The target is a putative bacterial tRNA (cytidine(34)-2'-O)-methyltransferase.

Target sequence: MDTVSAPELHIVLVNPLIPQNTGNIARLSAATQATLHLVHPLGFEITESRVKRAGLDYWPWVKLQDHDSFEEFETWKAARHPDAPIYFLSKKAAHTYTDVAYQPGSFLVFGQETKGLPDAILEKYSAQTLRIPMFCENVRSLNLSNSVAIVVYEAIRQLGGE

Starting minibinder: QDDDDEDDALVYKPLPEDDQEAVVAYYAMDYLANLPGPPGPSNPIFKRYKKAVKKAGIKLTNAELLAAVEAVLQ

Modelled complex:
């Protein structure tokens, strides 16, 4: 694999609240060359001046796409990527994130840090939900940025041949 | 200034009440996960929790912050 290109992947964050998590995910998206989709409303703002002052050396490499709502994201995806698989991360999902054969162009959708994805989205896409197994009953959830990293790198492992 | 956002690229917006509760719950869980000793306002981890909530524009007393921790435990 002497010419391994990053596989085309899309990370979608629906209504994220905690700026540090999205910042960590933006760095991950730059490192993996995945497109990062932010579905508004967000709990925070991103301003060009603050990005420059913070010295985020990776920010020029972030492929960022803003959507005014989940419905606008759906319309955008249907127009631009009609055949691309889409999966939704939920603790309630029947299938594990490793049960899927990821394809180039896959969309990986994650919800808000505390509340996860809205029930309406999970109901609409119930056959396309995935969970990350957890083995301690006293730990309610993984950090959003960790969840994204786990799923993105499983997709990369499958697509890059390990 | 304690609230100077020059070092942060992503800055909280004013949050509606439901989102404020979600942010507080997030940091309450983080506080519980990082406790090195007895809970309480003098604990450095509690001070970090309070600062994170304040940075989100949410003004709560120490008693209210501790009540949010109790709510997460249930």
């Amino acid at each position: 694999m002497d010419t391994v290109s990053a596989p085309e992947l899309h990370i979608v964050l629906v209504n994220p609240l905690i700026p540090q998590n999205t910042g960590n995910i933006a760095r991950l998206s730059a490192a993996t060359q995945a497109t990062l989709h932010l579905v508004h409303p967000l709990g925070f703002e991103i301003t060009e001046s603050r990005v420059k002052r913070a010295g985020l050396d990776y920010w020029p490499w972030v492929k960022l796409q803003d959507h005014d709502s989940f419905e606008e994201f759906e319309t955008w995806k249907a127009a631009r990527h009609p055949d691309a698989p889409i999966y939704f991360l939920s603790k309630k999902a029947a299938h594990t994130y490793t049960d899927v054969a990821y394809q180039p162009g896959s969309f990986l959708v994650f919800g808000q840090e505390t509340k996860g994805l809205p029930d309406a989205i999970l109901e609409k896409y119930s056959a396309q939900t995935l969970r990350i197994p957890m083995f301690c009953e006293n730990v309610r959830s993984l950090n959003l940025s960790n969840s994204v990293a786990i799923v993105v790198y499983e997709a990369i492992r499958q697509l890059g041949g390990e | 200034q304690d609230d100077d956002d020059e070092d942060d690229a992503l800055v909280y917006k004013p949050l509606p009440e439901d989102d404020q509760e979600a942010v507080v719950a997030y940091y309450a869980m983080d506080y519980l996960a990082n406790l090195p000793g007895p809970p309480g306002p003098s604990n450095p981890i509690f001070k970090r929790y309070k600062k994170a909530v304040k940075k989100a524009g949410i003004k709560l007393t120490n008693a209210e912050l501790l009540a949010a921790v109790e709510a997460v435990l249930q």

All structures and outcomes here came from computational models, and none was measured experimentally.

The first round combined Glu6Ile in the binder's first helix with Tyr26Ser in its second. Glu6 had no steady partner, while Tyr26 lay against target Ile18 and Glu113 and hydrogen-bonded to Asn21 and Asn143. The predicted call was better, and both substitutions were kept. Ile6 settled against target Gln20 and Gly23, and Ser26 made a backbone hydrogen bond to Thr114. Binder Asp18 also gained a salt bridge to target Lys115. The nonpolar isoleucine may have anchored the first helix, though the credit could not be divided.

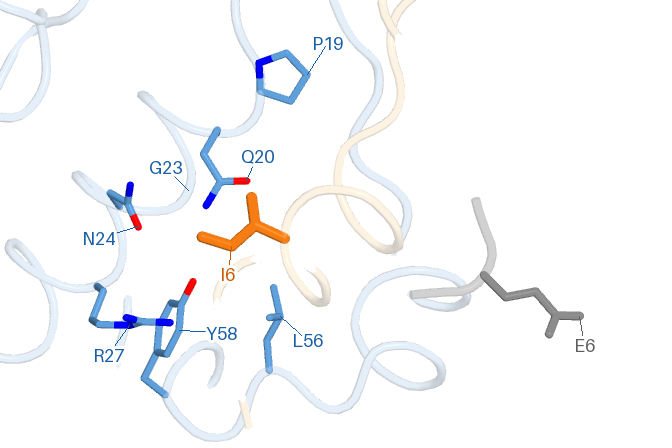
Glu6Ile near target Gln20 and Gly23, with the old binder laid onto the new pose, the old side chain gray, the new one orange and target residues blue. Throughout, dashed lines are the polar contacts of just the one model drawn; the text counts only contacts that most of the models share.

Next, Ile6Glu alone replaced the side chain resting on target Gln20 and Gly23. Predicted binding by this variant trailed that of the best design so far. Glu6 only grazed target Ala54, and the bridge from binder Asp18 to Lys115 disappeared. This supported a contribution from isoleucine itself, probably because it is easier to bury than a carboxylate.

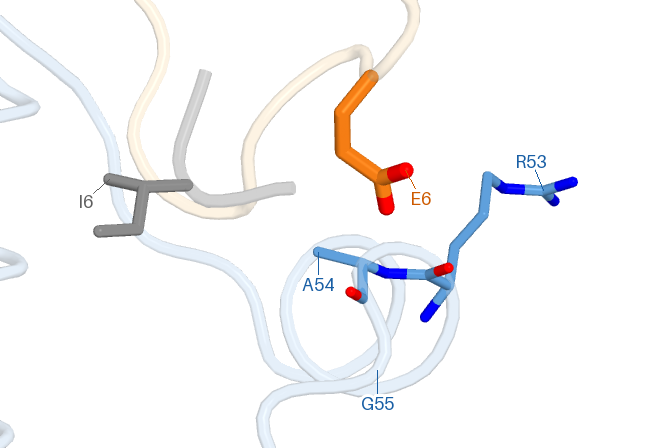
Ile6Glu with target Arg53, Ala54 and Gly55, the old binder laid onto the new pose.

Ala22Thr and Val23Trp enlarged neighbors in the second helix. Ala22 had touched target Lys115 and made a backbone hydrogen bond to Thr114, and Val23 had rested on Leu17 and Ile18. In the model, the pair strongly disfavored binding. No reliable placement of the binder emerged. Tryptophan may have been too large for the valine's site, but neither change was tried alone.

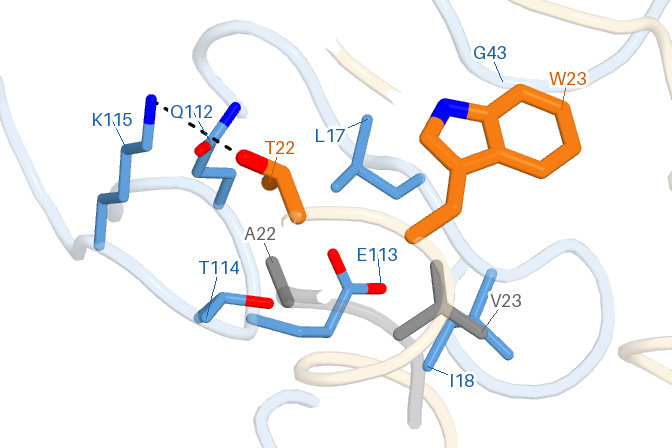
Ala22Thr and Val23Trp near target Leu17, Ile18, Thr114 and Lys115.

Binding was then evaluated for Asp18Gln, at the binder residue that formed a salt bridge with target Lys115. The substitution hurt predicted binding. Gln18 made a backbone hydrogen bond to the lysine, but a neutral amide presumably could not replace the attraction between opposite charges.

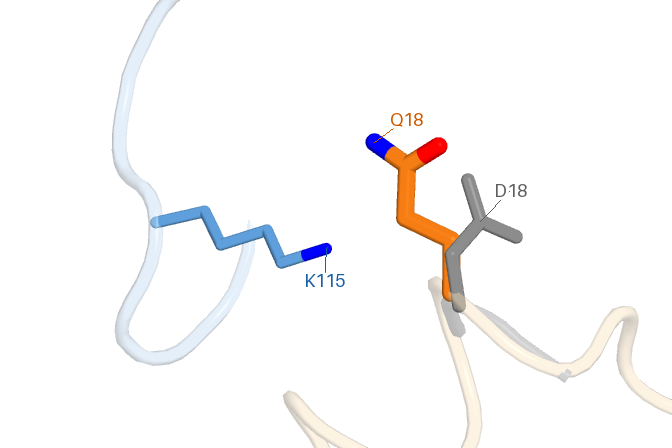
Asp18Gln beside target Lys115.

The following variant carried Asp3Tyr and Tyr12Met. Asp3 had contacted target Gln20, partly through a backbone hydrogen bond, and Tyr12, in the loop after the first helix, had covered Ile18 and Pro19. Its computed binding was far weaker than that of the best design so far. The complex was too uncertain to yield contacts. Aromatic rings sit well against proline, so losing Tyr12 was a plausible cause, although the change at position 3 could also have been responsible.

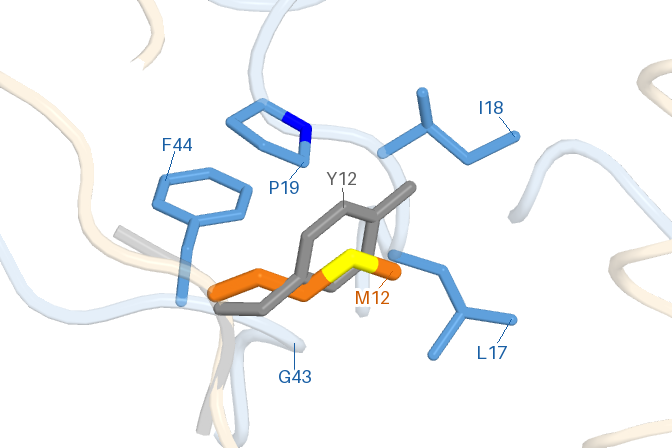
Tyr12Met near target Ile18 and Pro19.

Ile6Leu, Lys13Ala and Ala25Thr came together. Ile6 had touched target Gln20 and Gly23, and Ala25 had touched Thr114. Lys13 had run along target Gly43, Phe44 and Glu45, hydrogen-bonding to the backbone of Leu42 and Gly43. The prediction came out far worse, with no dependable binding geometry. Alanine lacks lysine's reach, which may have loosened the loop, but the other substitutions confounded that reading.

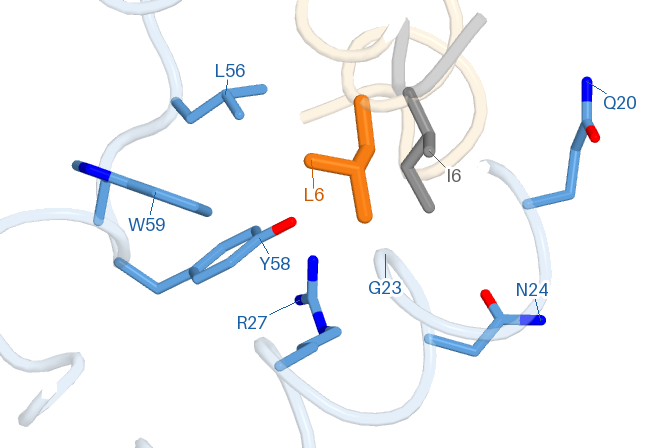
Ile6Leu near target Gln20, Gly23 and Asn24.

Tyr12Trp and Ala22Tyr put larger rings where Tyr12 had met target Ile18 and Pro19 and Ala22 had met Thr114 and Lys115. Modelled binding fell far behind that of the best design so far. Both new residues kept those partners, yet the binder lost the contacts of Leu15 with target Gly43 and Ala25 with Thr114, along with the Asp18 salt bridge. The added bulk probably held the neighboring residues off the surface.

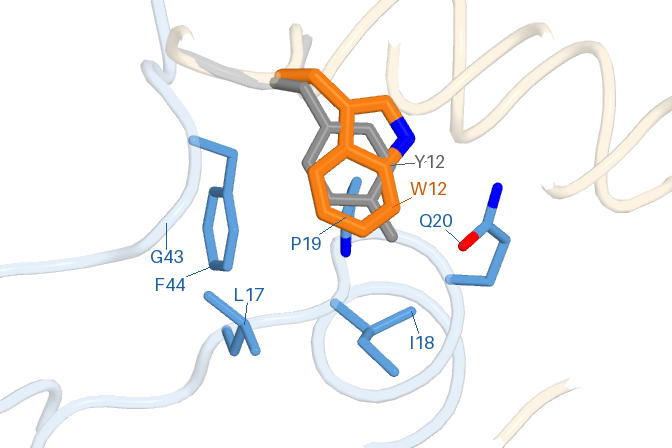
Tyr12Trp near target Ile18, Pro19 and Phe44.

Asp19Leu changed a second-helix residue that lay against target Leu17 and formed a salt bridge with Lys115. It was predicted to disfavor binding heavily, and the model could not place the binder with confidence. Leucine might have suited Leu17, but it offered nothing to the lysine's charge, which suggested that the carboxylate mattered more here than extra hydrophobic surface.

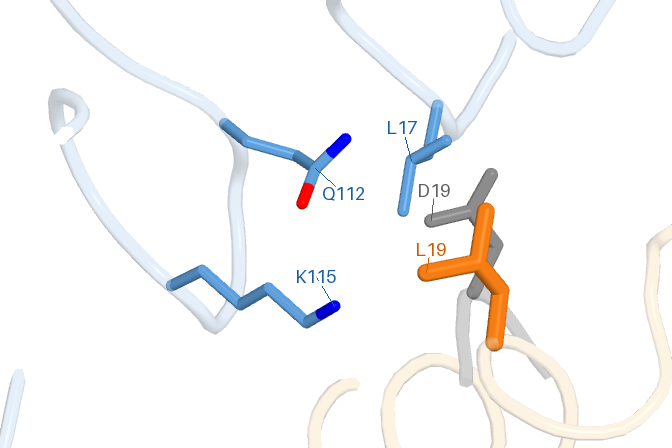
Asp19Leu with target Leu17, Gln112 and Lys115.

The next round assessed Ile6Asp with Ala22Val, altering the binder's contacts with target Gln20 and Gly23 and with Thr114 and Lys115, respectively. Together they severely hurt predicted binding and left the docking unresolved. Given the earlier glutamate result, an acid at position 6 was the likelier culprit, and little could be concluded about the valine.

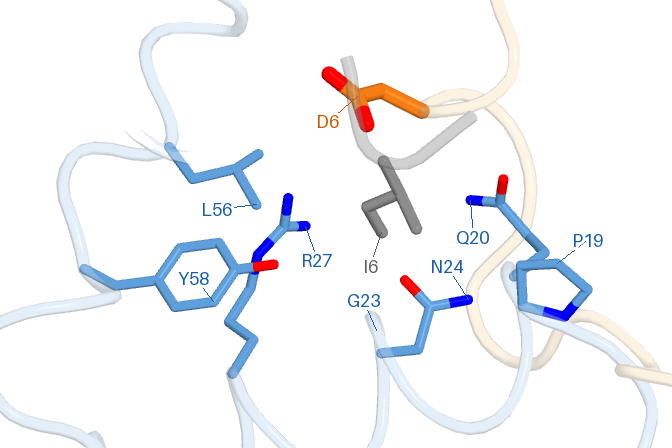
Ile6Asp near target Gln20 and Gly23, with the variant laid onto the earlier design's pose.

Another variant combined Asp5Glu, Ile6Glu and Met29Gln. Asp5 had brushed target Ala54 and Leu56, Ile6 had sat on Gln20 and Gly23, and Met29, in the second helix, had leaned on Arg140. Its binding was expected to be much weaker than that of the best design so far. Glu5 skimmed Ala54, Glu6 found no lasting partner, and Gln29 hydrogen-bonded to target Ser141, while the Asp18 salt bridge was lost. One new polar contact apparently did not offset the loss of two nonpolar side chains.

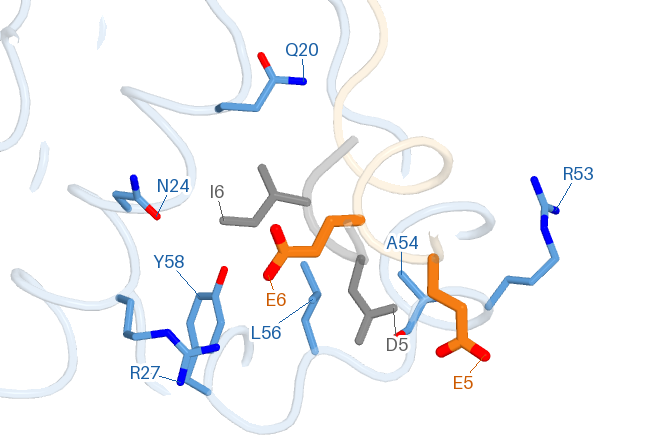
Ile6Glu and Asp5Glu near target Gln20, Ala54 and Leu56.

Ala22Glu placed an acid where the binder's alanine had adjoined target Thr114 and Lys115. The computed verdict was far worse. Glu22 touched target Leu17 and Lys115 and hydrogen-bonded to Thr114, but binder Ala25 and Ser26 lost their hold on Thr114, and Asp18 lost its salt bridge. Despite the nearby positive charge, a long, charged side chain seemed to disturb the seating of the helix.

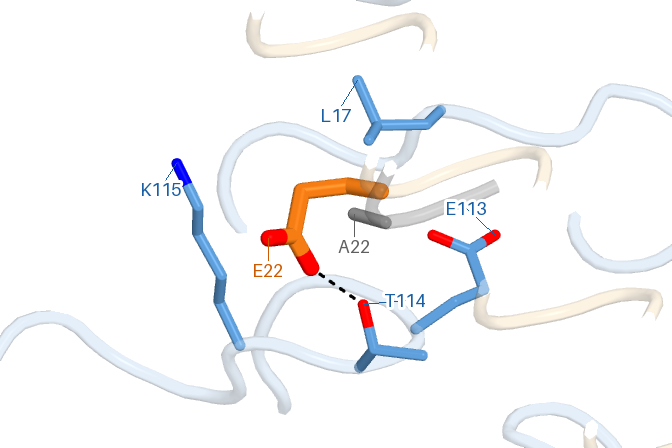
Ala22Glu with target Leu17, Thr114 and Lys115.

Asp5Glu, Asp7Glu and Val69Ala all involved peripheral residues. Asp5 had lightly touched target Ala54 and Leu56, Asp7 had grazed Gln20, and Val69, in the fourth helix, had no regular target contact. Predicted binding surpassed that of the best design so far, and all three were carried forward. Glu5 merely brushed target Ala54, Gly55 and Leu56, and neither Glu7 nor Ala69 engaged steadily. Elsewhere, binder Asp2 reached target Arg27, Ile6 reached Pro19 and Asp8 reached Ala54, although the Asp18 salt bridge went. The new side chains' own contacts did not explain the gain. Glutamate favors helices more than aspartate does, so a steadier first helix was one possibility.

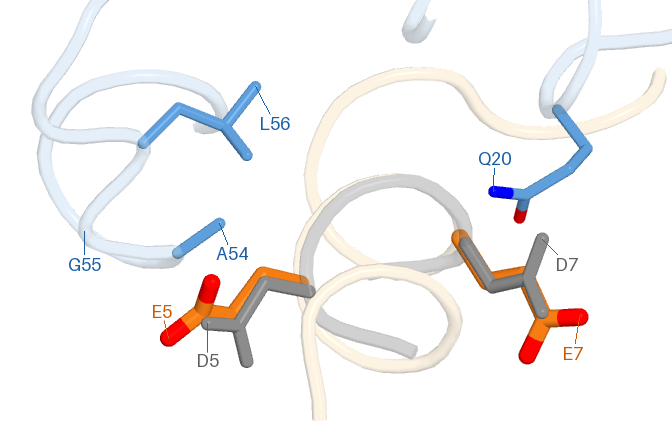
Asp5Glu and Asp7Glu near target Gln20, Ala54, Gly55 and Leu56.

On this new background, Ala22Val was tried alone, again at the alanine beside target Thr114 and Lys115. The model indicated that it favored binding, and it was retained. Val22 contacted target Leu17 as well as Lys115. Binder Met29 engaged target Arg140 and Asp30 hydrogen-bonded to Asn143, while Ala25's contact with Thr114 faded and the backbone hydrogen bonds from positions 18 and 22 were lost. A compact nonpolar group probably filled the space by Leu17 without the disruption seen with longer side chains.

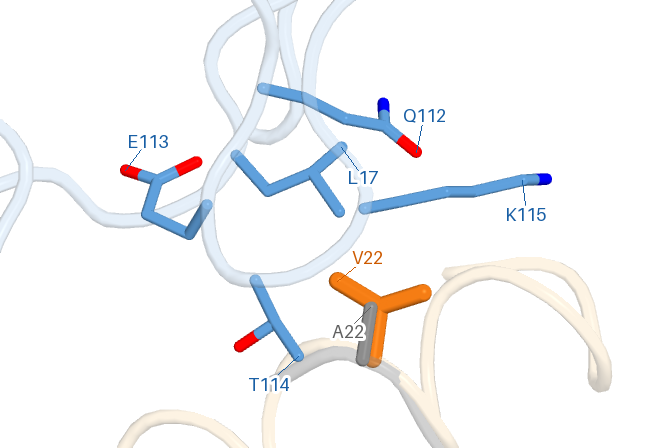
Ala22Val near target Leu17, Thr114 and Lys115.

Binding was next evaluated for Met29Gln with Val72Leu. Met29 had rested on target Val139 and Arg140, and Val72, in the fourth helix, had only skimmed Arg140. The pair hurt predicted binding considerably. Gln29 hydrogen-bonded to target Ser141, including its backbone, and Leu72 remained marginal, but binder Asp30 lost its bond to Asn143. Methionine may have suited the valine and the arginine's aliphatic stem better than an amide did.

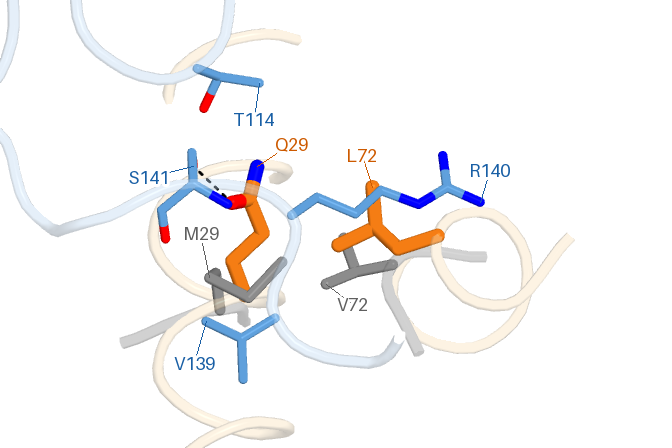
Met29Gln and Val72Leu near target Val139, Arg140 and Ser141.

Asp8Glu lengthened the first-helix residue lying against target Ala54. This variant's modelled binding was far weaker than that of the best design so far. Glu8 still touched Ala54, while at the other end of the interface binder Met29 picked up target Thr114 and Asp30 lost Asn143. The local contacts did not account for so large a penalty, though the distant changes hinted at a shift of the whole binder.

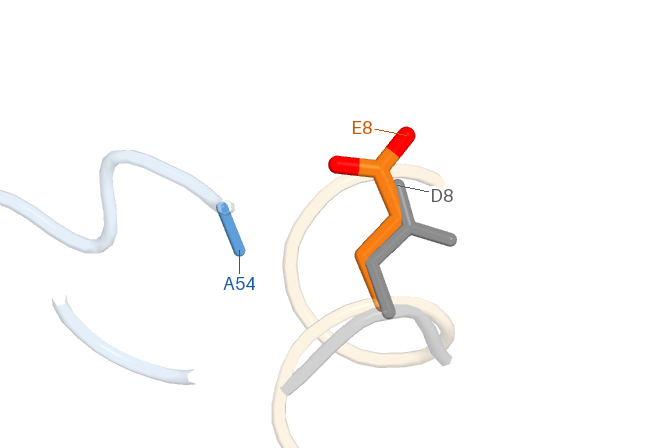
Asp8Glu beside target Ala54.

Asp2Glu, Val22Ala and Met29Gln were then combined. Asp2 had formed a salt bridge with target Arg27, Val22 had touched Leu17 and Lys115, and Met29 had touched Val139 and Arg140. The predicted call was worse. Glu2 preserved the bridge, Ala22 gave up Leu17 but regained its backbone bond to Thr114, and Gln29 again turned to Ser141. Binder Asp18 and Ala25 recovered their contacts with target Lys115 and Thr114, while Asp30 lost Asn143. Reduced nonpolar packing at positions 22 and 29 was a likely explanation.

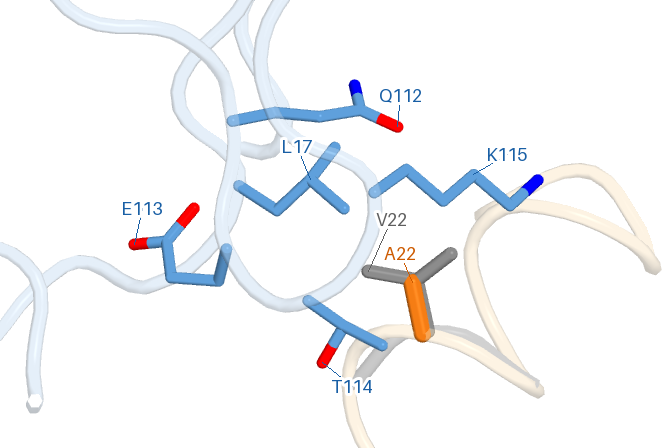
Val22Ala near target Leu17, Thr114 and Lys115.

Asp8Glu, Ala25Thr and Met29Gln changed binder residues that had respectively contacted target Ala54, brushed Thr114, and rested on Val139 and Arg140. Computed binding lagged far behind that of the best design so far. Glu8 stayed on Ala54, Thr25 pressed against Thr114, and Gln29 bonded to Ser141, with the Asp30 bond to Asn143 again absent. Asp8Glu had been very costly alone, so the other two could not be judged separately.

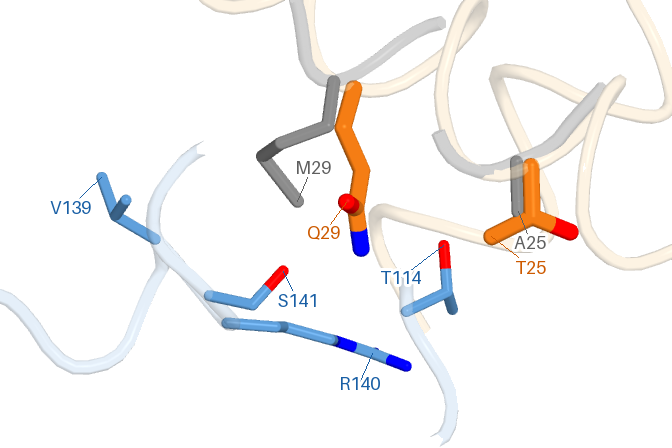
Met29Gln and Ala25Thr near target Thr114, Arg140 and Ser141.

Asp8Glu was also paired with Leu15Ala. Asp8 had lain against target Ala54, and Leu15, in the binder's loop, against Gly43. The combination was predicted to disfavor binding strongly, and no trustworthy complex formed. Shortening the leucine could have uncovered the glycine, but Glu8 may have been enough to cause the decline.

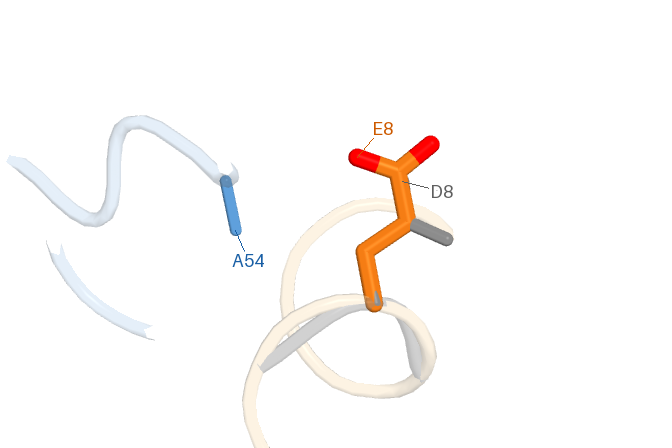
Asp8Glu next to target Ala54.

The best design overall was the one obtained with Ala22Val alone, which carried Asp5Glu, Glu6Ile, Asp7Glu, Ala22Val, Tyr26Ser and Val69Ala relative to the start. Its predicted binding was far better than the starting design's, and its interface was modelled with confidence.

Final sequence: QDDDEIEDALVYKPLPEDDQEVVVASYAMDYLANLPGPPGPSNPIFKRYKKAVKKAGIKLTNAELLAAAEAVLQ

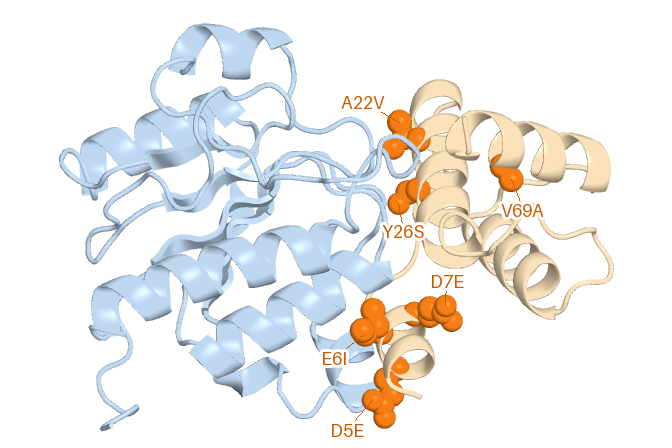
The final complex, with the target pale blue, the binder pale orange and the side chains that differ from the start shown as orange spheres.

The predictions favored a binder that covered target Leu17 to Gly23 with nonpolar and aromatic side chains: Ile6, Leu10 and Tyr12 around Pro19, and Val22, Val23 and Tyr27 over Leu17 and Ile18. Binder Leu10 also reached target Phe44, Ile46 and Trp59, while Val11 and Lys13 paired their backbones with Glu45 and Gly43. Of these, only positions 6 and 22 were varied alone, and they preferred isoleucine and valine.

Around that core, the models favored aspartates at binder positions 18 and 19 near target Lys115, although those salt bridges did not persist in the final design, and aspartate over glutamate at position 8. An acid at position 2 paired with target Arg27, and methionine at 29 appeared preferable to glutamine beside Val139 and Arg140. Every substitution that cost binder Asp30 its bond to target Asn143 came with weaker predicted binding. The changes to avoid were acids at position 6, long or charged side chains at 22, and, less certainly, added bulk at 12 or 23 and trimming of Lys13 or Leu15.